# A minibinder against a universal stress protein, one side chain at a time

The surface covered by this binder lay along the last β-strand of a universal stress protein from Pseudomonadota, together with the loop leading into it and the helices on either side. The 63-residue minibinder paired its fourth strand with that target strand, while its third strand and first helix covered the flanks.

Target sequence: MSAYRRILVAVDGSPAAAKGLREAIRLAGEEGAQLFILHVVDEFYAFANLDGMAPGVDLVPVFREGGRRVLDKAKTIATKAKLKVTTVMRETVGGPAADIIVREAKKQRADCIVLGTHGRRGVRRLVLGSDAEQVVRTATVPVLLVRA

Starting binder: MKLLTKKELKEIAKDAKEMGFKFSKKDVKWLAKDAIEIKSGKNTFLVFPYKGGNYLIHRITKQ

The two are predicted to dock like this:
């Protein structure tokens, strides 16, 4: 087992992501690592929610503000744990969040990625979400999967 | 380093299938120390148990 020095965690405001964040904070504290907290804003969802709305309505600022609140909350938790913390917001238009997560991990030279995951709705067994599965299959560093 | 029991190793393989990894019994190599090795599609993964029922996953790339 290698010591981790630079840990990236992705957050989205969900309960699963919150559990992932708590485990990332615990791991970073145990390893003496710095923590990078990433939120991906998908502008495609902002655009898709415009269906039937008046022309000129732009929901991207609303989604950005929501993302900022997610990151601020996450930073507060990590700072109370006395970690060195960097928050990052990235934006995409319809691209998979997984690609952004892997790219940001490389940019920040993260040596571990932490993701919260939860069971598929309507089934008894737990299944990786599409983003988590894609991160696992494409990351070049270990991925800690935190089950809700 | 904590060694895993055979029961714990089988539970890791069961959890990997529940998480969506597709493999058969022949695609699993038991690394009796702390992990299992799973061939799934064209990738090979090392799956380590972590605290709280979590998993640490390494994808092995061919050199």

At the center, binder Y55 and I57 made backbone hydrogen bonds with target L145 and V143, respectively. Each round made one change to the running best and was judged against it. All structures and shifts in binding described here were computed, and none was observed in an experiment.

## 1. N to V at position 54

Binder N54, on the fourth strand, rested against target V146 and hydrogen-bonded to the backbone of target R147. Valine came out behind in the prediction, and the starting design stayed. The variant could not be placed reliably, so its contacts are unknown, though the loss of the hydrogen-bonding amide was a plausible cost.

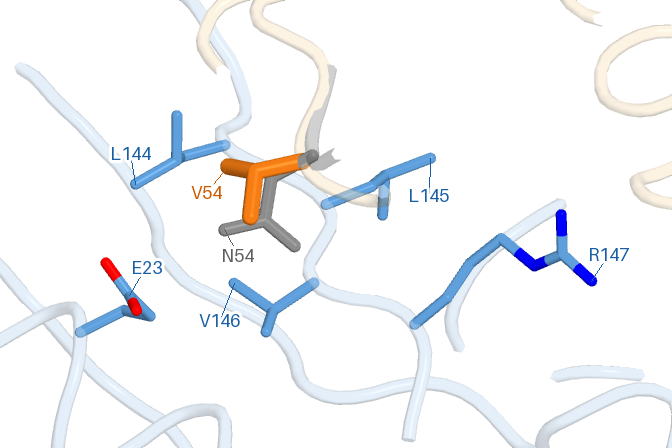
N (gray) to V (orange) at binder position 54, with target E23 and L144 to R147 in blue. The close-ups each come from a single predicted structure, whose polar contacts are dashed; the text counts only contacts that most of the models share.

## 2. N to Y at position 54

The same asparagine, beside target V146 and R147, next became a large aromatic residue. The prediction put tyrosine behind the starting design. Again there was no trustworthy model of the complex. Tyrosine can form hydrogen bonds, but its hydroxyl probably lay too far out to stand in for the short amide.

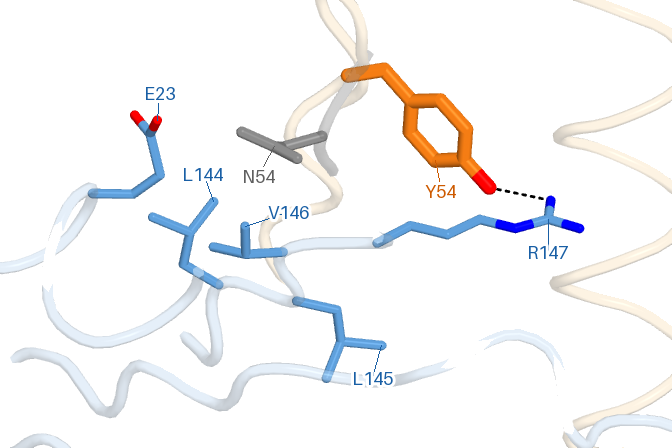
N to Y at binder position 54, with target E23 and L144 to R147.

## 3. R to N at position 59

Binder R59, toward the end of the fourth strand, lay against target R137 and T138 and hydrogen-bonded to their backbones and that of A139. Asparagine came out far ahead in the prediction and was carried forward.

Of those interactions, N59 kept only the bond to the target R137 backbone. Elsewhere, binder H58 gained contact with target V141, and binder Y55 left target R147. The contacts alone did not explain so large a gain, but a short, neutral donor may have reached the backbone without bringing positive charge up to the target's arginine.

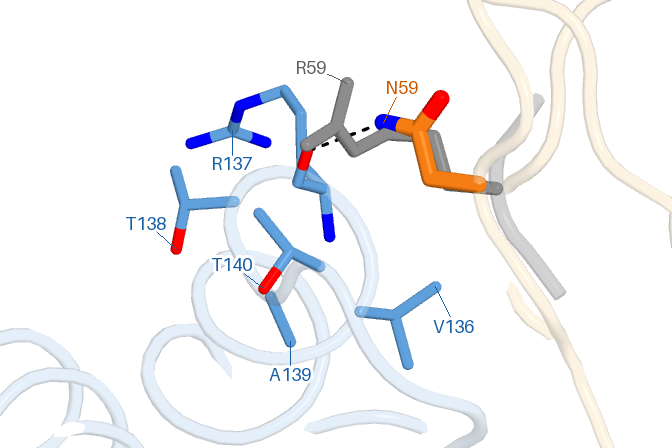
R to N at binder position 59, with target V136 to T140.

## 4. F to Q at position 45

From the third strand, binder F45 covered V136 and R137 on a target helix. With glutamine there, the design fell far behind in the prediction, so F45 was retained. No dependable pose emerged. A flexible, polar amide was presumably a poor substitute for a ring that could shield the valine and the aliphatic stem of the arginine.

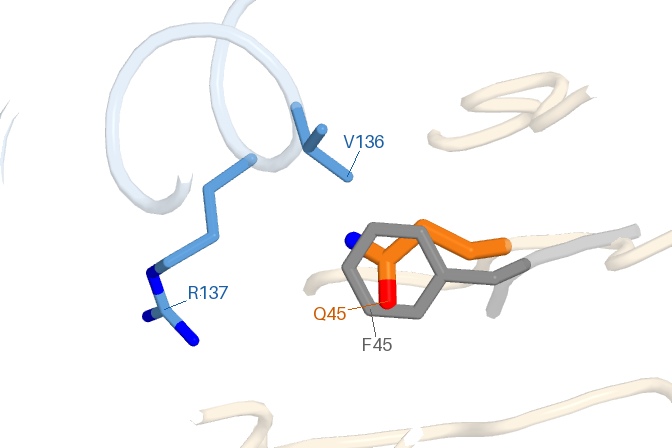
F to Q at binder position 45, with target V136 and R137.

## 5. Y to F at position 55

Binder Y55 paired through its backbone with target L145, and this change removed only its hydroxyl. Phenylalanine finished far behind in the prediction and was dropped.

The backbone bond survived, and both F55 and binder M19 gained packing against target L145, so the contacts offered no explanation. The hydroxyl may have mattered to the binder's own structure or to a partly solvated edge.

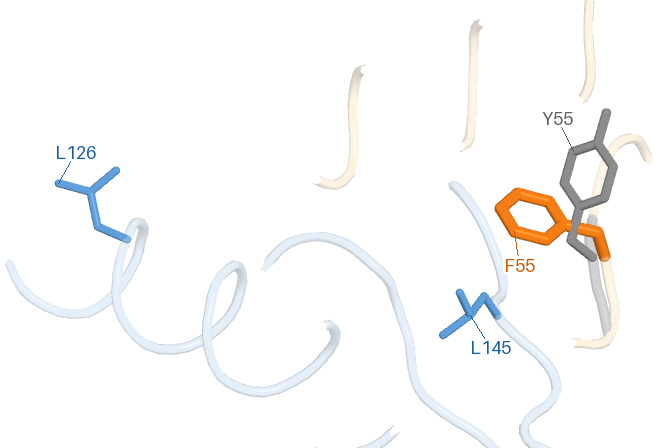
Y to F at binder position 55, with target L126 and L145.

## 6. N to K at position 54

Here a long, positive side chain replaced binder N54, which touched target V146 and bonded to the R147 backbone. Lysine came out behind in the prediction, leaving asparagine in place.

K54 still touched target V146 and formed a salt bridge with target E23, but it sat near the like charge of target R26 and lacked the bond to R147. Binder G53 paired with that backbone instead, while binder Y50 lost target L144 and binder K51 lost its salt bridge to target E30. Taken with valine and tyrosine, this suggested that the position suited a compact amide able to reach the target backbone.

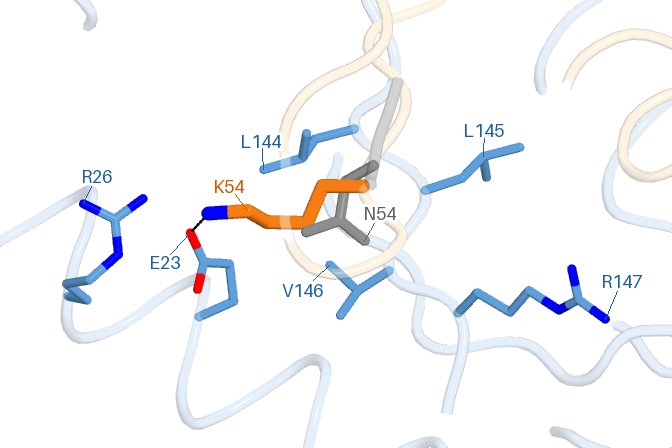
N to K at binder position 54, with target E23, R26 and L144 to R147.

## 7. E to D at position 18

Binder E18, on the first helix, only grazed target R125 and L126. The shorter acid came out about level in the prediction, and the running best was unchanged. D18 settled against target R125, but at this peripheral site either acid seemed to serve.

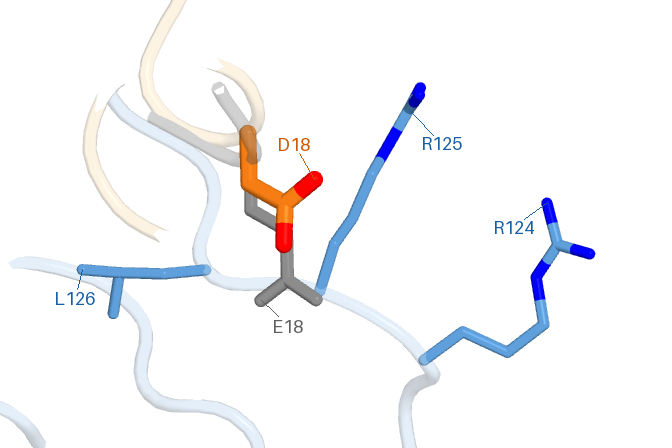
E to D at binder position 18, with target R124, R125 and L126.

## 8. L to F at position 56

In the middle of the pairing strand, binder L56 touched target P142 and L144. Phenylalanine moved ahead in the prediction and joined N59 in the running best.

The ring kept target L144 and gave up P142, reaching instead to target Y4, L27 and C112. It probably filled a hydrophobic hollow that leucine had only partly occupied. Across the interface, binder M19 gained target A132 and L145, and binder F21 gained target E133, suggesting that the binder as a whole sat more snugly.

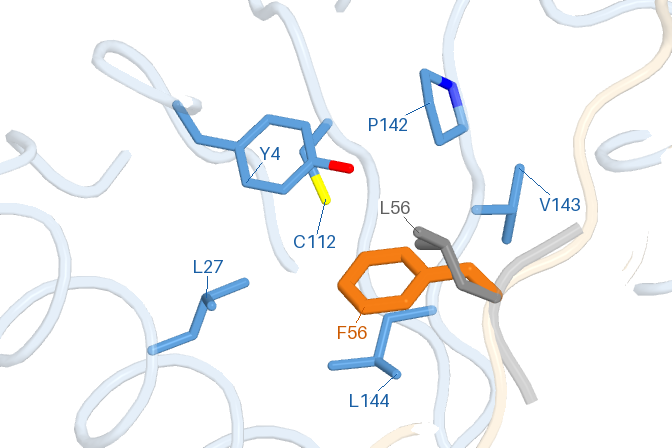
L to F at binder position 56, with target Y4, L27, C112 and P142 to L144.

## 9. M to Q at position 19

Binder M19, on the first helix, nestled among target A132, E133 and L145. The prediction placed glutamine roughly even with it, and methionine stayed.

Q19 turned to target T117 and hydrogen-bonded to the backbone of target H118, while binder D15 gained packing against target R147. The new polar interaction may have offset the lost hydrophobic contact.

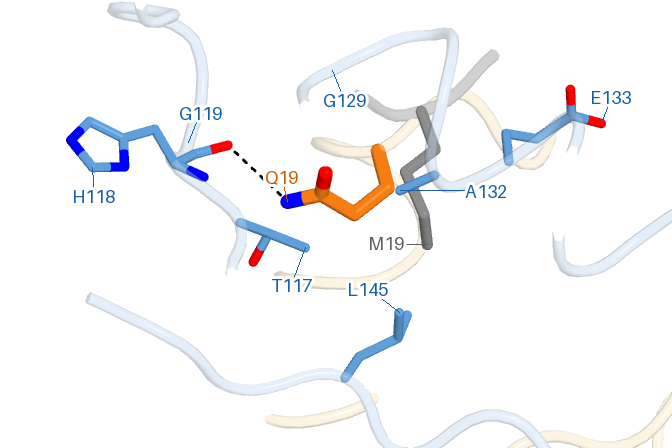
M to Q at binder position 19, with target residues including T117, H118, A132, E133 and L145.

## 10. F to M at position 56

Methionine took the place of binder F56, whose ring lay among target Y4, L27, C112 and L144. This design came out far behind in the prediction, and F56 was kept.

M56 touched target Y4, C112 and P142 to L144, but missed L27. Since leucine had also missed L27, the likely requirement was a broad, rigid ring spanning the hollow, beyond hydrophobicity alone.

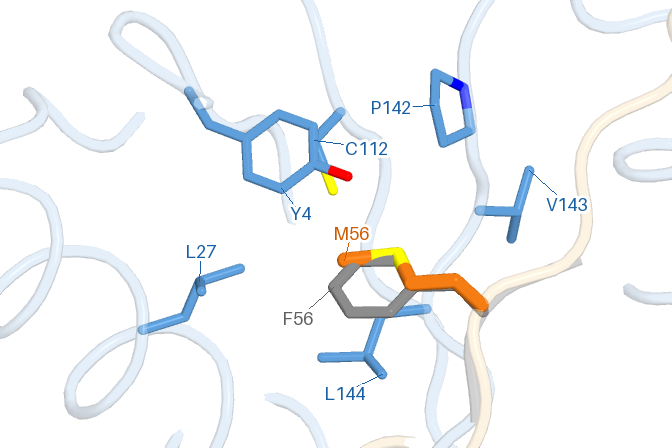
F to M at binder position 56, with target Y4, L27, C112 and P142 to L144.

## 11. N to G at position 43

Binder N43, on the third strand, made only glancing contact with target R137. Glycine ended up behind in the prediction and was set aside. It had no lasting contact with the target. With so little interface lost, the cost may have come from loosening the binder's strand, as glycine often does.

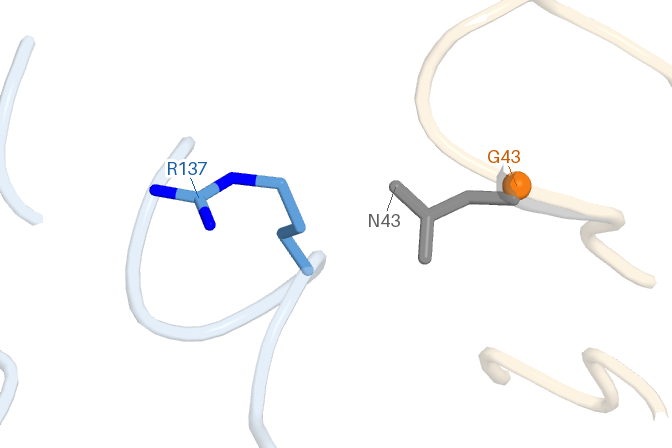
N to G at binder position 43, with target R137.

## 12. F to N at position 21

Binder F21 projected from the loop after the first helix onto target E133 and V136. In the prediction, asparagine landed far behind the running best, which kept its phenylalanine.

N21 had no stable hold on the target, and binder M19 lost target L145. The small polar residue probably left the helix surface uncovered and deprived the nearby methionine of support.

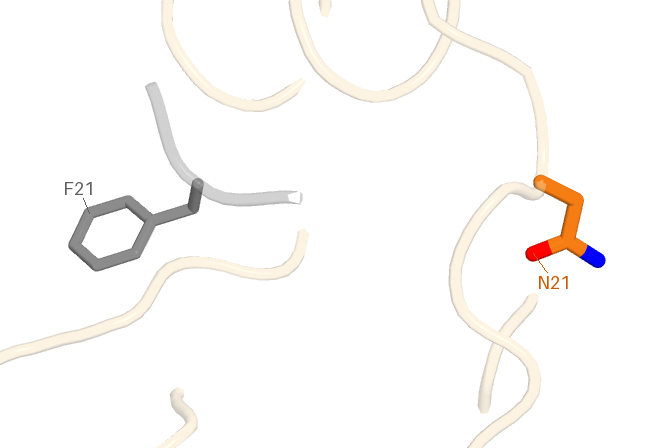
F to N at binder position 21, with the earlier binder superimposed on the new pose.

## 13. E to D at position 11

Binder E11, on the first helix, just brushed target R147. Aspartate came out neither ahead nor behind in the prediction and was not adopted.

D11 leaned on target R147 and formed a salt bridge with it, and binder Y55 regained contact with the same arginine. An extra ion pair may have added little where binder D15 already supplied a negative charge.

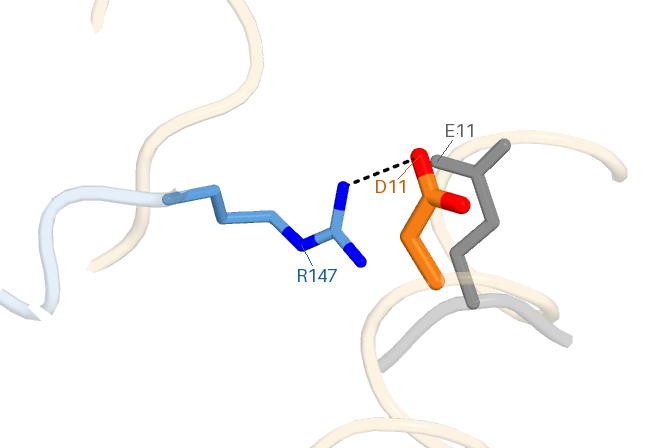
E to D at binder position 11, with target R147.

## 14. H to I at position 58

On the fourth strand, binder H58 lay across V141 and P142 of the target loop. Isoleucine fell behind in the prediction, so histidine remained.

I58 kept only target P142. Binder D15, E18 and M19 all gained contact with target L126, while M19 lost target A132 and L145 and binder F21 lost target E133. The branched side chain perhaps fitted the loop less well than the flat ring and shifted the binder's seating.

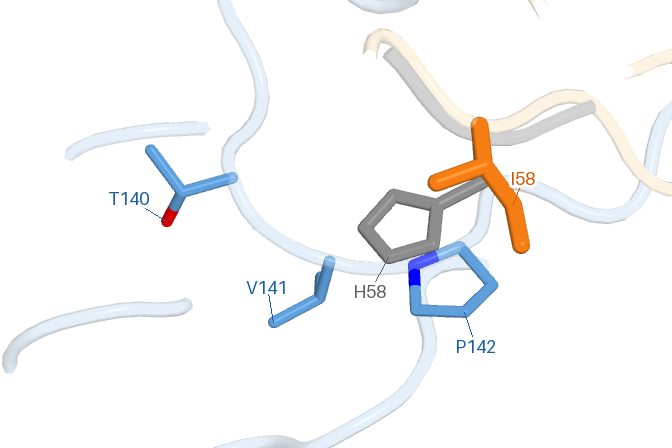
H to I at binder position 58, with target T140, V141 and P142.

## 15. D to A at position 15

Binder D15 formed a salt bridge from the first helix to target R147. The alanine variant came out far behind in the prediction and was discarded. A15 made no persistent target contact, and binder M19 lost target A132. The acid had probably helped to tether this helix against the target.

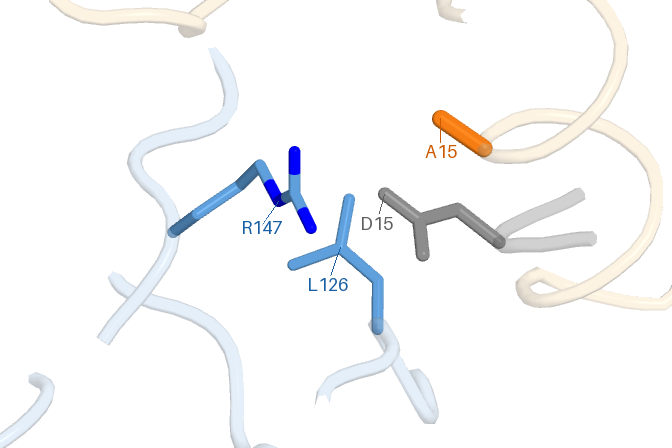
D to A at binder position 15, with target L126 and R147.

## 16. N to E at position 59

Binder N59 hydrogen-bonded to the backbone of target R137. Glutamate put the design far behind in the prediction, and N59 stayed.

E59 merely skimmed target V136, R137 and A139. A carboxylate cannot donate a hydrogen bond and is likely to be unwelcome among the carbonyls at the end of a helix. With arginine also trailing asparagine, the site appeared to prefer a short, neutral donor to a longer side chain of either charge.

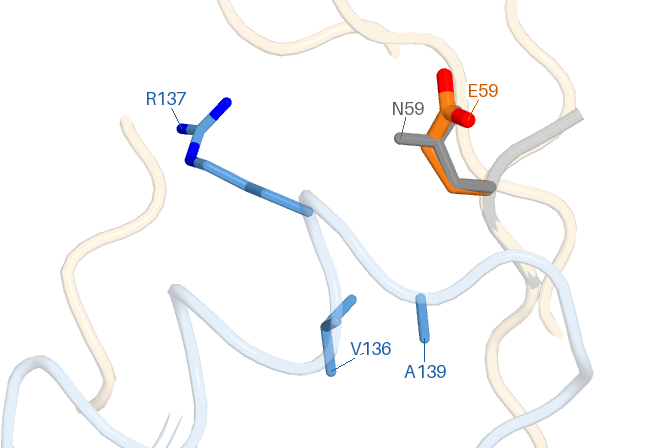
N to E at binder position 59, with target V136, R137 and A139.

## 17. A to L at position 16

Binder A16, on the first helix, had no consistent contact with the target. Leucine came out ahead in the prediction and entered the running best.

L16 itself only brushed target L145, but binder D15 and Y55 both gained packing against target R147. The benefit may have been indirect, with the larger side chain filling space between the binder's helix and sheet and steadying its neighbors.

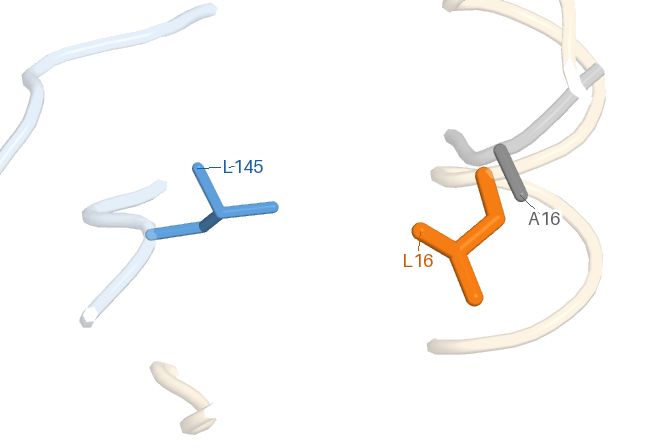
A to L at binder position 16, with target L145.

## 18. F to Y at position 21

This change added a hydroxyl to binder F21, the ring lying on target E133 and V136. The prediction left tyrosine behind the running best, and it was not kept.

Y21 touched and hydrogen-bonded to target E133 but lost V136. Binder M19 traded target A132 and L145 for E133, binder D15 lost its packing against target R147, and binder N59 gained packing against target R137. The new bond seemingly drew the ring off the valine, a contact that asparagine had also lost.

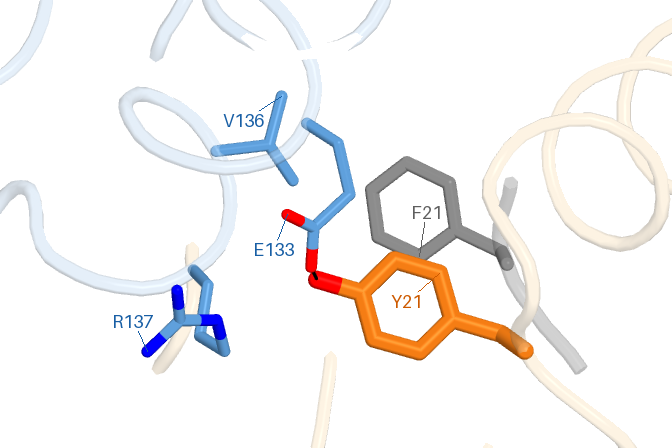
F to Y at binder position 21, with target E133, V136 and R137.

## The final design

The overall best was the design from round 17, carrying A to L at position 16, L to F at position 56 and R to N at position 59. It came out far ahead of the start in the prediction, with a confidently modelled interface.

Final binder: MKLLTKKELKEIAKDLKEMGFKFSKKDVKWLAKDAIEIKSGKNTFLVFPYKGGNYFIHNITKQ

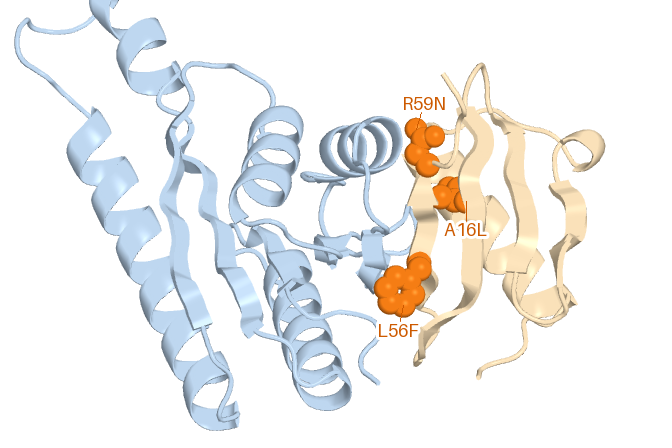
The final complex, with the target pale blue, the binder pale orange and the side chains that differ from the start as orange spheres.

## What this target wants from a binder

The predictions favored a strand paired with the target through binder Y55 and I57, with phenylalanines covering the hydrophobic surface on both sides. Binder F56 spanned target Y4, L27, C112 and L144, while binder F21 and F45 shared target V136. Near the strand's ends, asparagines at binder positions 54 and 59 suited the target backbone, and tyrosine at 55 and histidine at 58 were preferred to the alternatives tried.

On the binder's helix, the predictions favored leucine at 16 and an acid at 15 beside target R147, although binder E11 held the salt bridge in the final model. Binder positions 11, 18 and 19 tolerated the similarly sized replacements tried. The predictions argued against polar or flexible substitutes for the phenylalanines, long charged residues at 54 or 59, and glycine at 43. A new hydrogen bond or salt bridge brought no predicted advantage when it came with a loss of hydrophobic packing.